# Fitting a nanobody to a pentapeptide repeat protein

The surface this nanobody covers is made mostly of loops, with charged side chains on one part and a more hydrophobic patch that extends to a helix. It belongs to a pentapeptide repeat-containing protein from a Myxococcales bacterium.

Target sequence: MPRTRFTGATLERCRMTDANLQQADLHRATLREIDLRGADLRGADLRGAELAGVDLRCADLRGARLEGLRASDLAIMGARIQPEQRQLLSAAGISEEDLELTAPVR

Starting nanobody (VHH): QVQLQESGGGLVQPGGSLRLSCAASGDISRLLMAGWYRQAPGHQRELVAVKMSDDITKYTESVKGRFTISRDNARKMVYLQMNSLKPEDTAVYYCNALIRHRSRRLVYSEDYWGQGTQVTVSS

In silico complex, binder last:
Amino acid sequence: MPRTRFTGATLERCRMTDANLQQADLHRATLREIDLRGADLRGADLRGAELAGVDLRCADLRGARLEGLRASDLAIMGARIQPEQRQLLSAAGISEEDLELTAPVR
Amino acid sequence: QVQLQESGGGLVQPGGSLRLSCAASGDISRLLMAGWYRQAPGHQRELVAVKMSDDITKYTESVKGRFTISRDNARKMVYLQMNSLKPEDTAVYYCNALIRHRSRRLVYSEDYWGQGTQVTVSS
Repeated sequence: MPRTRFTGATLERCRMTDANLQQADLHRATLREIDLRGADLRGADLRGAELAGVDLRCADLRGARLEGLRASDLAIMGARIQPEQRQLLSAAGISEEDLELTAPVR
Repeated sequence: QVQLQESGGGLVQPGGSLRLSCAASGDISRLLMAGWYRQAPGHQRELVAVKMSDDITKYTESVKGRFTISRDNARKMVYLQMNSLKPEDTAVYYCNALIRHRSRRLVYSEDYWGQGTQVTVSS
């Protein structure tokens, strides 16, 4: 798999609503104040990424790799997740109250 | 331009009921989620109920079993049925919708808010 330009990148204050980021390489990326509402992140590599002030409401995270993710001020209401991702999101710093507002995939 | 207009607020005695309505107008491609928030004096705006694009409905704990959110897509309406009202439900209630816009070359999503409707439950 060729490396994408997002590995280890810092993205700040970008509007990426409904962006198609399927299988994007965001490994160890830093995302600050990014708008990802409704974005398609299926299969994206978010291992070791840092999300600060990111809006993921209604984003699709199915198949995304989340090991080592760190998050602060993350809006996640309505995000589609798989059940096995819940523990990784909790470890990333997302509260149980916010996790209850996600949309688990059946 | 999308606009949201709330109605149905008012004064009610404890134990009473109100039905809030939110009418959406304008260019709506897809409603991703719609909900109701409330704000009491001196408090932050808080989620009351939300209905997501996957027909998932969530409520804040203090209103579960008493409030019901529903949606009429044909009329572009979102409702909040509020039963067994308590004085602690007194607040300005705001309709919110997250709407996806799609054109031939652009897809984006945006939040929209109504101006609010006052609900007062007498003590």

All structures and effects on binding here are computed, not measured. Residues are numbered sequentially along each chain, without an antibody numbering scheme, and CDR1 to CDR3 are the binder's variable loops. Each variant is made from, and compared with, the working design, meaning the best binder so far.

## CDR3 and CDR2

What happens when CDR3 takes p.Leu98Asp, p.Arg100Asn, p.Tyr108Leu and p.Asp111Thr?

Prediction: Binding is essentially unchanged in the calculation, so the starting design stays. The binder adopts a different pose, giving up the salt bridges from its Arg100 to target Asp18 and from its Asp111 to target Arg37 and Arg57. Instead, the new Asp98 pairs with target Arg57 and the new Thr111 rests against target Met77, which may compensate.

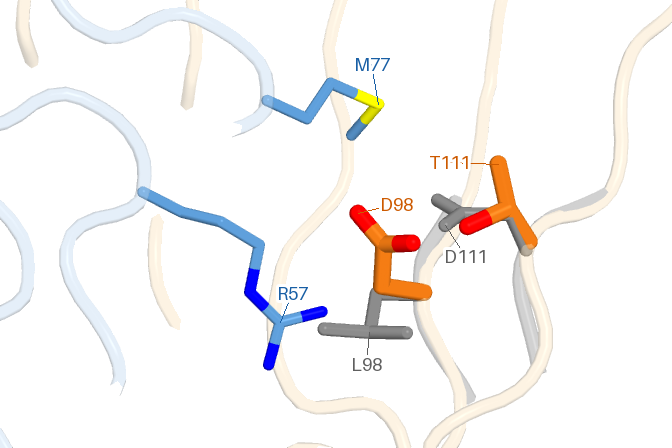
Mutations p.Leu98Asp and p.Asp111Thr by target Arg57 and Met77, with the old binder laid onto the new pose, old side chains gray, new ones orange and target residues blue. Each close-up shows one of several predicted models, with close polar atoms joined by dashes; the text goes by what most predictions agree on, which may be fewer bonds.

What does p.Met52Ile do in CDR2?

Prediction: It brings a predicted gain and enters the working design. Isoleucine lies against target Gly78, as methionine did, while binder Leu47 loses touch with target Met77. The contacts do not explain the gain, though a stiffer, branched side chain may settle more readily on the backbone that glycine leaves exposed.

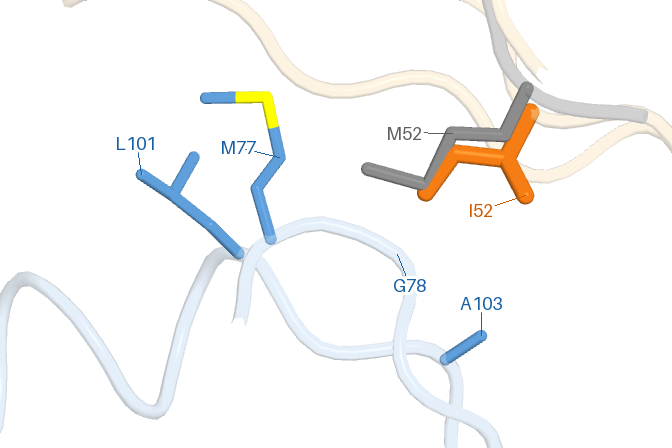
Mutation p.Met52Ile with target Met77, Gly78, Leu101 and Ala103.

How does CDR3 respond to p.Leu98Phe, p.Arg100His, p.Tyr108Thr and p.Asp111Glu?

Prediction: The calculation strongly disfavors this variant and cannot place it reliably on the target. Phenylalanine may crowd target Cys58, and a mostly neutral histidine is unlikely to replace the salt bridge to target Asp18. Neither effect is isolated.

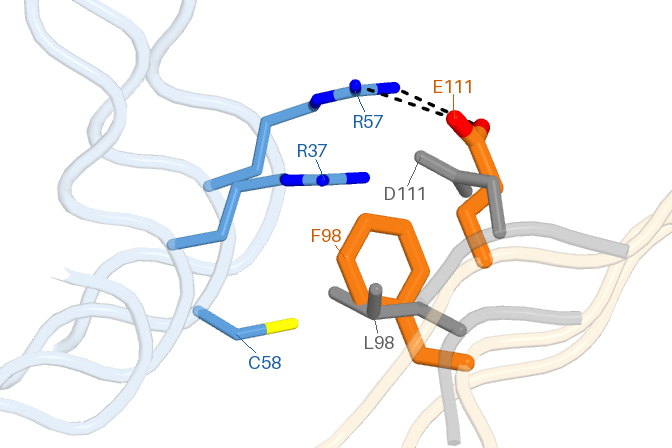
Mutations p.Leu98Phe and p.Asp111Glu with target Arg37, Arg57 and Cys58.

What follows from p.Ile52Val and p.Asp54Gly in CDR2, with p.Arg100Gln and p.Glu110Val in CDR3?

Prediction: A large predicted loss follows, with no dependable pose. In the working design, binder Arg100 pairs with target Asp18 and binder Glu110 with target Arg15. Neutralizing these binder charges is a plausible cause, although the smaller CDR2 side chains may contribute.

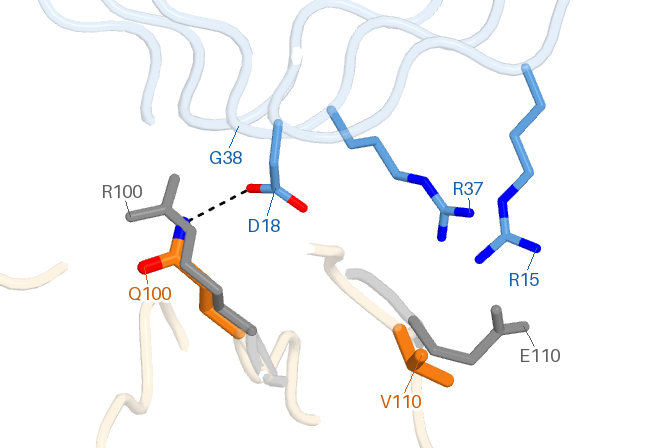
Mutations p.Arg100Gln and p.Glu110Val with target Arg15, Asp18, Arg37 and Gly38.

What about p.Ile52Tyr alone, in CDR2?

Prediction: Predicted binding is sharply reduced, and the binder's placement becomes uncertain. The spot against target Gly78 accepts methionine and isoleucine, so it may be too tight for a broad aromatic ring with a polar tip.

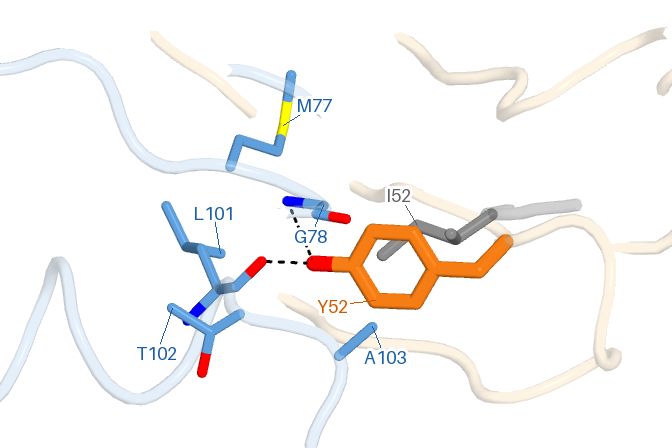
Mutation p.Ile52Tyr with target Met77, Gly78, Leu101, Thr102 and Ala103.

## CDR1 and the CDR3 stretch along target Asp18

How do p.Met33Asp in CDR1, p.Ser53Tyr and p.Ile56Trp in CDR2, and p.Ser109Gln in CDR3 fare together?

Prediction: They are heavily disfavored by the calculation, which finds no convincing complex. Binder Met33 had nestled against target Arg57, Cys58 and Met77, where burying a charge could be costly. The larger replacements might also disturb binder position 56 on target Ala103, or the hydrogen bonds of binder position 109.

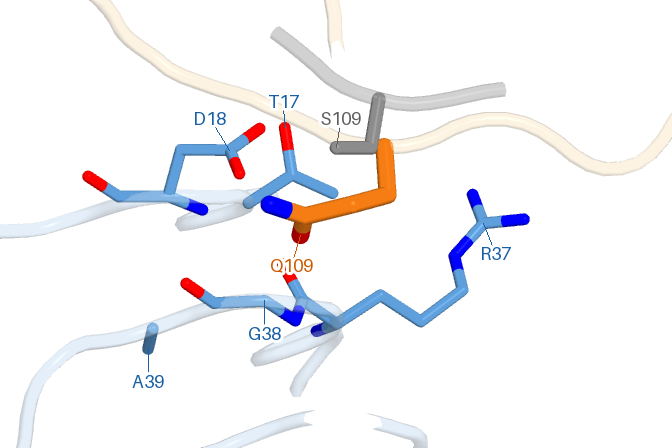
Mutation p.Ser109Gln near target Thr17, Asp18 and Arg37, with the variant laid onto the earlier design's pose.

What comes of p.Arg30Ile, p.Met33Leu and p.Ala34Ser in CDR1, plus p.Ser109Thr in CDR3?

Prediction: Predicted binding is improved, and all four mutations are carried forward. Replacing binder Arg30 removes a positive charge near target Arg80, probably easing repulsion. Binder Leu33 still covers target Cys58 and Met77 but no longer meets Arg57, while binder Ser34 makes no lasting contact. Binder Thr109 keeps serine's hydrogen bonds and, with its extra methyl group, also leans on target Thr17. Elsewhere, binder Ile52 reaches target Leu101 and binder Val50 leaves target Met77. No single mutation can be credited.

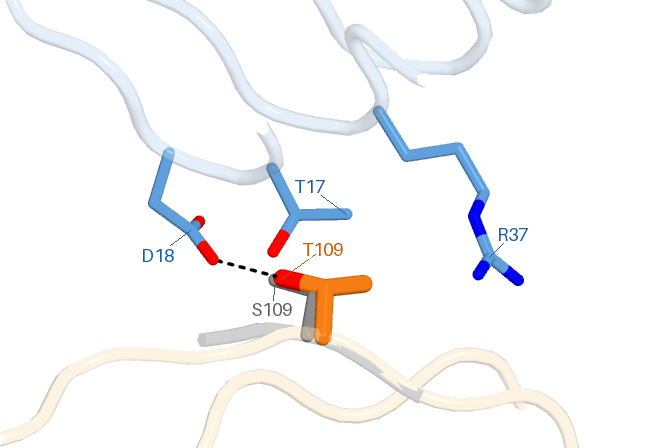
Mutation p.Ser109Thr with target Thr17, Asp18 and Arg37.

What if the reversions p.Leu33Met and p.Thr109Ser accompany p.Leu31Val in CDR1 and p.Leu106Gly in CDR3?

Prediction: Computed binding is about the same, and the working design is kept. Binder Met33 regains target Arg57, while binder Ser109 retains the hydrogen bonds but loses the packing against target Thr17. Binder positions 31 and 106 have no steady partner. Both reversions seem tolerable, hinting that the retained Ile30 or Ser34 of the binder contributed to the previous gain.

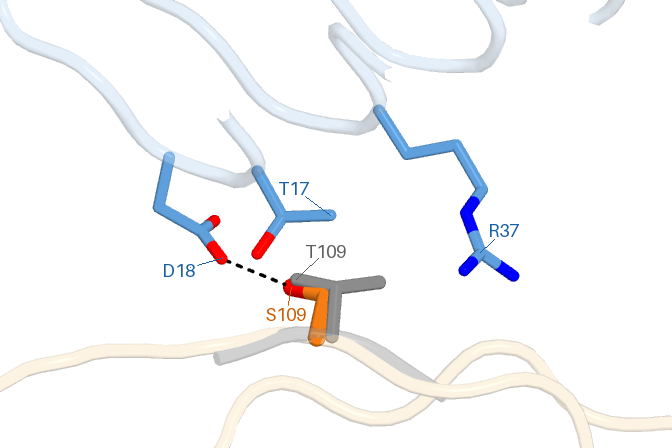
Mutation p.Thr109Ser with target Thr17, Asp18 and Arg37.

What is the effect of p.Val107Arg in CDR3?

Prediction: The result is a predicted loss. Arginine touches target Asp18, as valine did, but forms no salt bridge, and binder Arg100 stops packing against that aspartate. A second arginine may simply compete with the first, so a nearby opposite charge need not help.

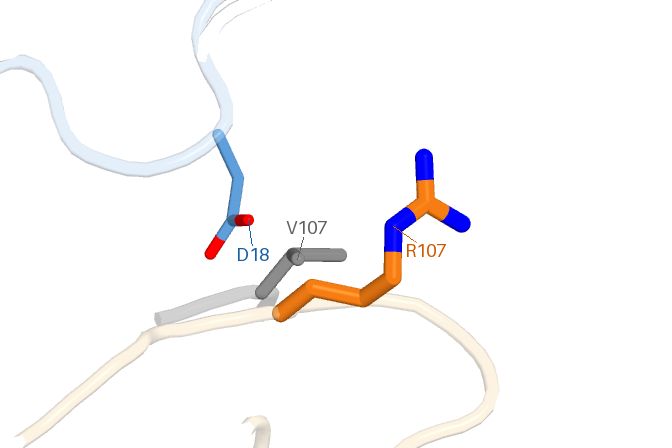
Mutation p.Val107Arg with target Asp18.

How does p.Leu33Asn fare in CDR1?

Prediction: Modelled binding is greatly reduced. Asparagine still meets target Cys58 and Met77, and even hydrogen-bonds to the Met77 backbone. That bond probably does not repay the cost of stripping water from an amide in a hydrophobic spot. Binder Asp111 also loses its salt bridge to target Arg37, and binder Arg100 its packing against target Asp18.

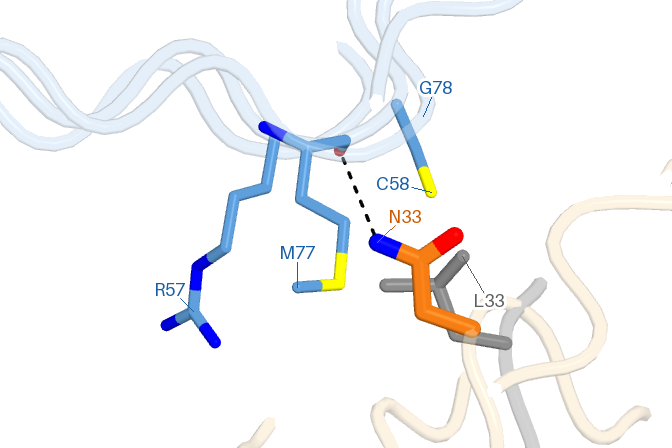
Mutation p.Leu33Asn with target Arg57, Cys58, Met77 and Gly78.

What happens with p.Leu32Ile in CDR1 and p.Val107Leu, p.Thr109Tyr and p.Glu110Trp in CDR3?

Prediction: The predicted loss is large, and no reliable pose emerges. The backbone of binder Thr109 had hydrogen-bonded to target Arg15, Thr17 and Asp18, a close approach that adjacent aromatic rings could prevent. The charge pairing with target Arg15 is removed too, and the subtler swaps beside target Cys58 and Asp18 cannot be judged separately.

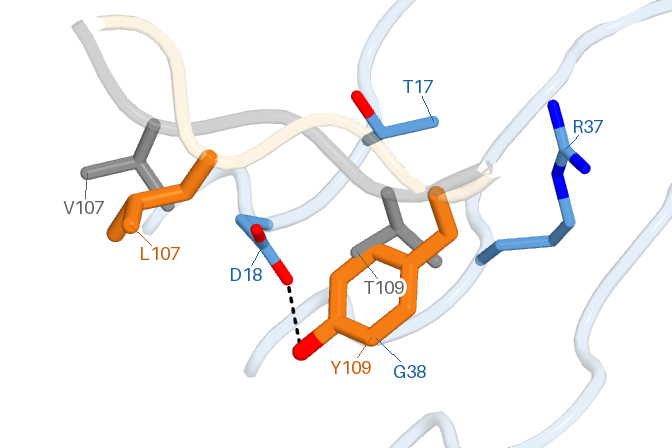
Mutations p.Thr109Tyr and p.Val107Leu with target Thr17, Asp18, Arg37 and Gly38.

Where does p.Leu33Arg in CDR1 lead when joined by p.Tyr108Trp, p.Glu110Val and p.Asp111Glu in CDR3?

Prediction: This variant is strongly disfavored by the calculation, and its structure is too uncertain for contacts to be read. Arginine would bring a positive charge to the hydrophobic patch beside target Arg57, while valine cannot pair with target Arg15. Either could contribute.

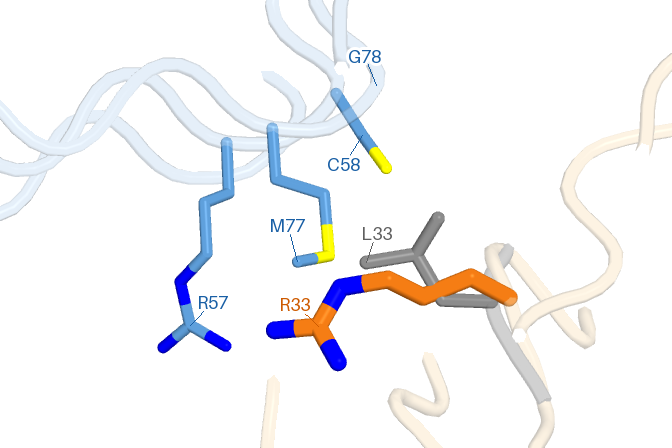
Mutation p.Leu33Arg near target Arg57, Cys58, Met77 and Gly78, with the variant laid onto the earlier design's pose.

What does p.Leu33Tyr do by itself in CDR1?

Prediction: It causes a large predicted loss. Tyrosine lies against target Arg57, Cys58 and Met77 and adds a hydrogen bond to Arg57, so the contacts alone do not account for the result. Taken with asparagine, it suggests that this site prefers a moderately sized, nonpolar side chain to an extra hydrogen bond.

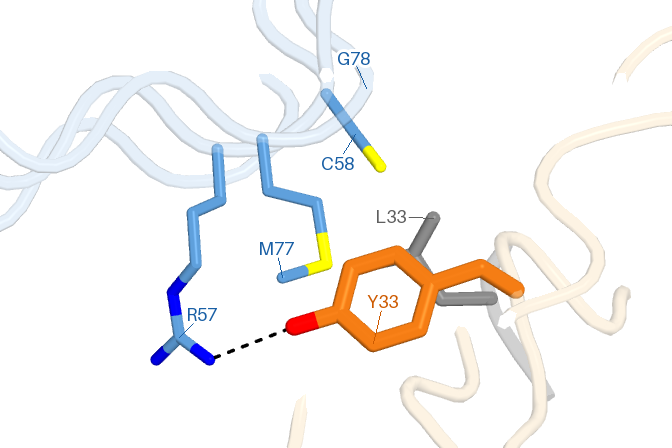
Mutation p.Leu33Tyr with target Arg57, Cys58, Met77 and Gly78.

And p.Leu33Tyr combined with p.Lys58Ala in CDR2 and p.Thr109Asn and p.Glu110Gln in CDR3?

Prediction: Predicted binding is steeply reduced, leaving the pose unresolved. The tyrosine may be enough to explain this. In addition, alanine cannot reproduce the hydrogen bond from binder Lys58 to the backbone of target Glu100, and glutamine lacks the charge that paired with target Arg15.

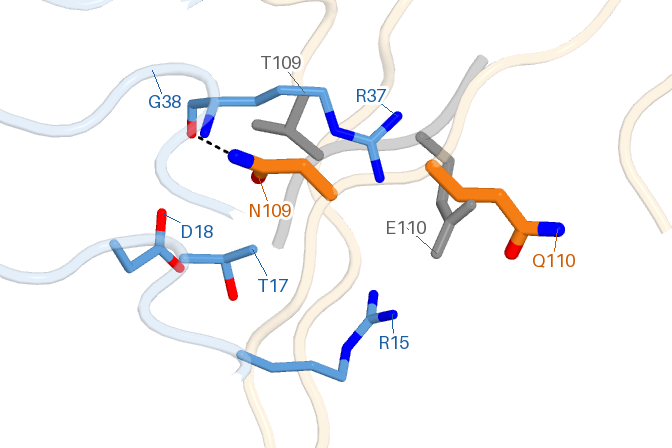
Mutations p.Thr109Asn and p.Glu110Gln with target Arg15, Thr17, Asp18, Arg37 and Gly38.

## The loop residues outside the contact surface

What results from p.Ile28Val and p.Leu31Val in CDR1, with p.Arg104Ala and p.Arg105Tyr in CDR3?

Prediction: The variant is favored by the calculation and becomes the working design. None of these positions holds a steady contact with the target before or after, although binder Val50 returns to target Met77. The contacts offer little explanation. Less positive charge facing an arginine-rich surface, or a shift in loop shape, might be responsible.

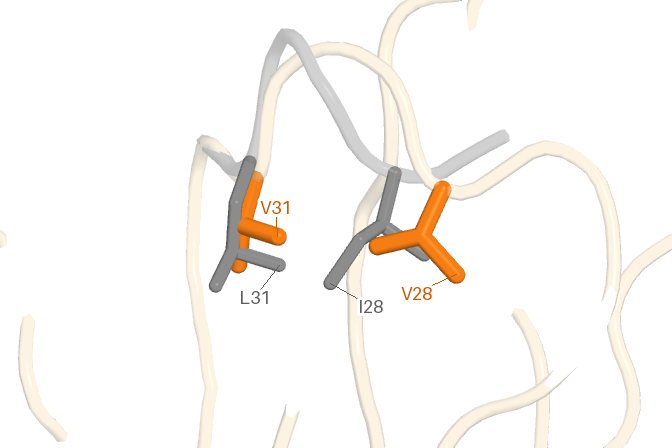
Mutations p.Ile28Val and p.Leu31Val, with no target residue close enough to be drawn.

## The surfaces around target Met77 and Arg15

How does the binder respond to p.Leu33Phe in CDR1 and p.Val50Leu, p.Ile52Asp and p.Lys58Arg in CDR2?

Prediction: Computed binding is greatly reduced, and no trustworthy arrangement is found. These positions had together covered target Cys58, Met77, Gly78, Glu100 and Leu101. Added bulk may crowd this surface, and aspartate would put a charge where binder Ile52 made nonpolar contact with target Leu101.

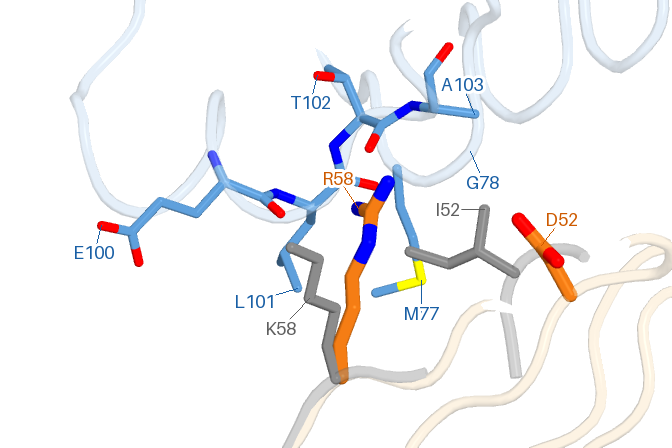
Mutations p.Lys58Arg and p.Ile52Asp near target Met77, Gly78, Glu100 and Leu101, with the variant laid onto the earlier design's pose.

What does p.Glu110Tyr do in CDR3?

Prediction: This single mutation gives a large predicted loss. The salt bridge to target Arg15 disappears, and tyrosine only grazes target Arg37. Neighboring binder Thr109 also loses its backbone hydrogen bond to target Arg15, suggesting that glutamate both pairs with the charge and holds this stretch of the loop in place.

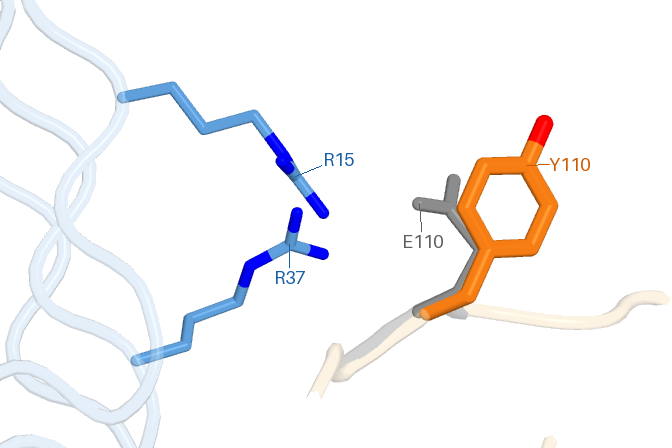
Mutation p.Glu110Tyr with target Arg15 and Arg37.

## The whole interface

The best design overall carries p.Ile28Val, p.Arg30Ile, p.Leu31Val, p.Met33Leu, p.Ala34Ser, p.Met52Ile, p.Arg104Ala, p.Arg105Tyr and p.Ser109Thr. Its predicted binding is greatly improved over the start, and its interface is modelled with confidence.

Final sequence: QVQLQESGGGLVQPGGSLRLSCAASGDVSIVLLSGWYRQAPGHQRELVAVKISDDITKYTESVKGRFTISRDNARKMVYLQMNSLKPEDTAVYYCNALIRHRSAYLVYTEDYWGQGTQVTVSS

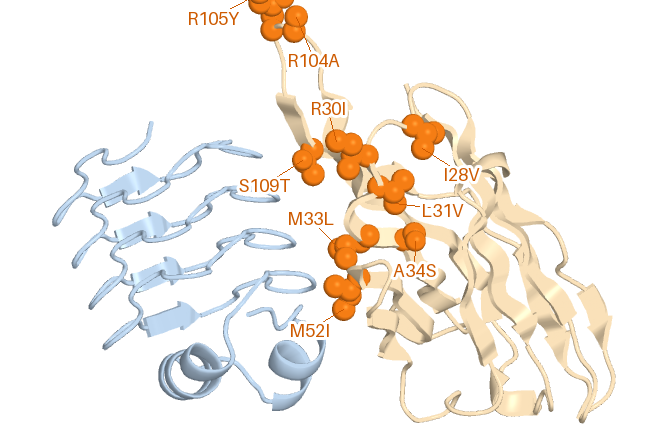
The whole final complex, with the target pale blue, the binder pale orange and side chains that differ from the start as orange spheres.

On the target's hydrophobic patch, the predictions favor medium-sized, nonpolar side chains. Binder position 33 suits leucine or methionine against target Cys58 and Met77, and binder position 52 suits isoleucine against target Gly78 and Leu101. Binder Leu32, Leu47, Val50, Ile56 and Leu98 complete the packing, while binder Lys58 hydrogen-bonds to the backbone of target Glu100.

On the charged part, they favor glutamate at binder position 110 for target Arg15, beside a small threonine or serine at 109 that hydrogen-bonds to target Asp18. In this pose, binder Arg100 also pairs with target Asp18, and binder Asp111 with target Arg37 and Arg57, although a differently posed variant does about as well without them.

The predictions argue against polar or aromatic side chains at binder position 33, tyrosine at 52, arginine at 107 and loss of the acid at 110. Removing binder arginines that have no acidic partner on the target may also help, though such mutations appear only in combination with others.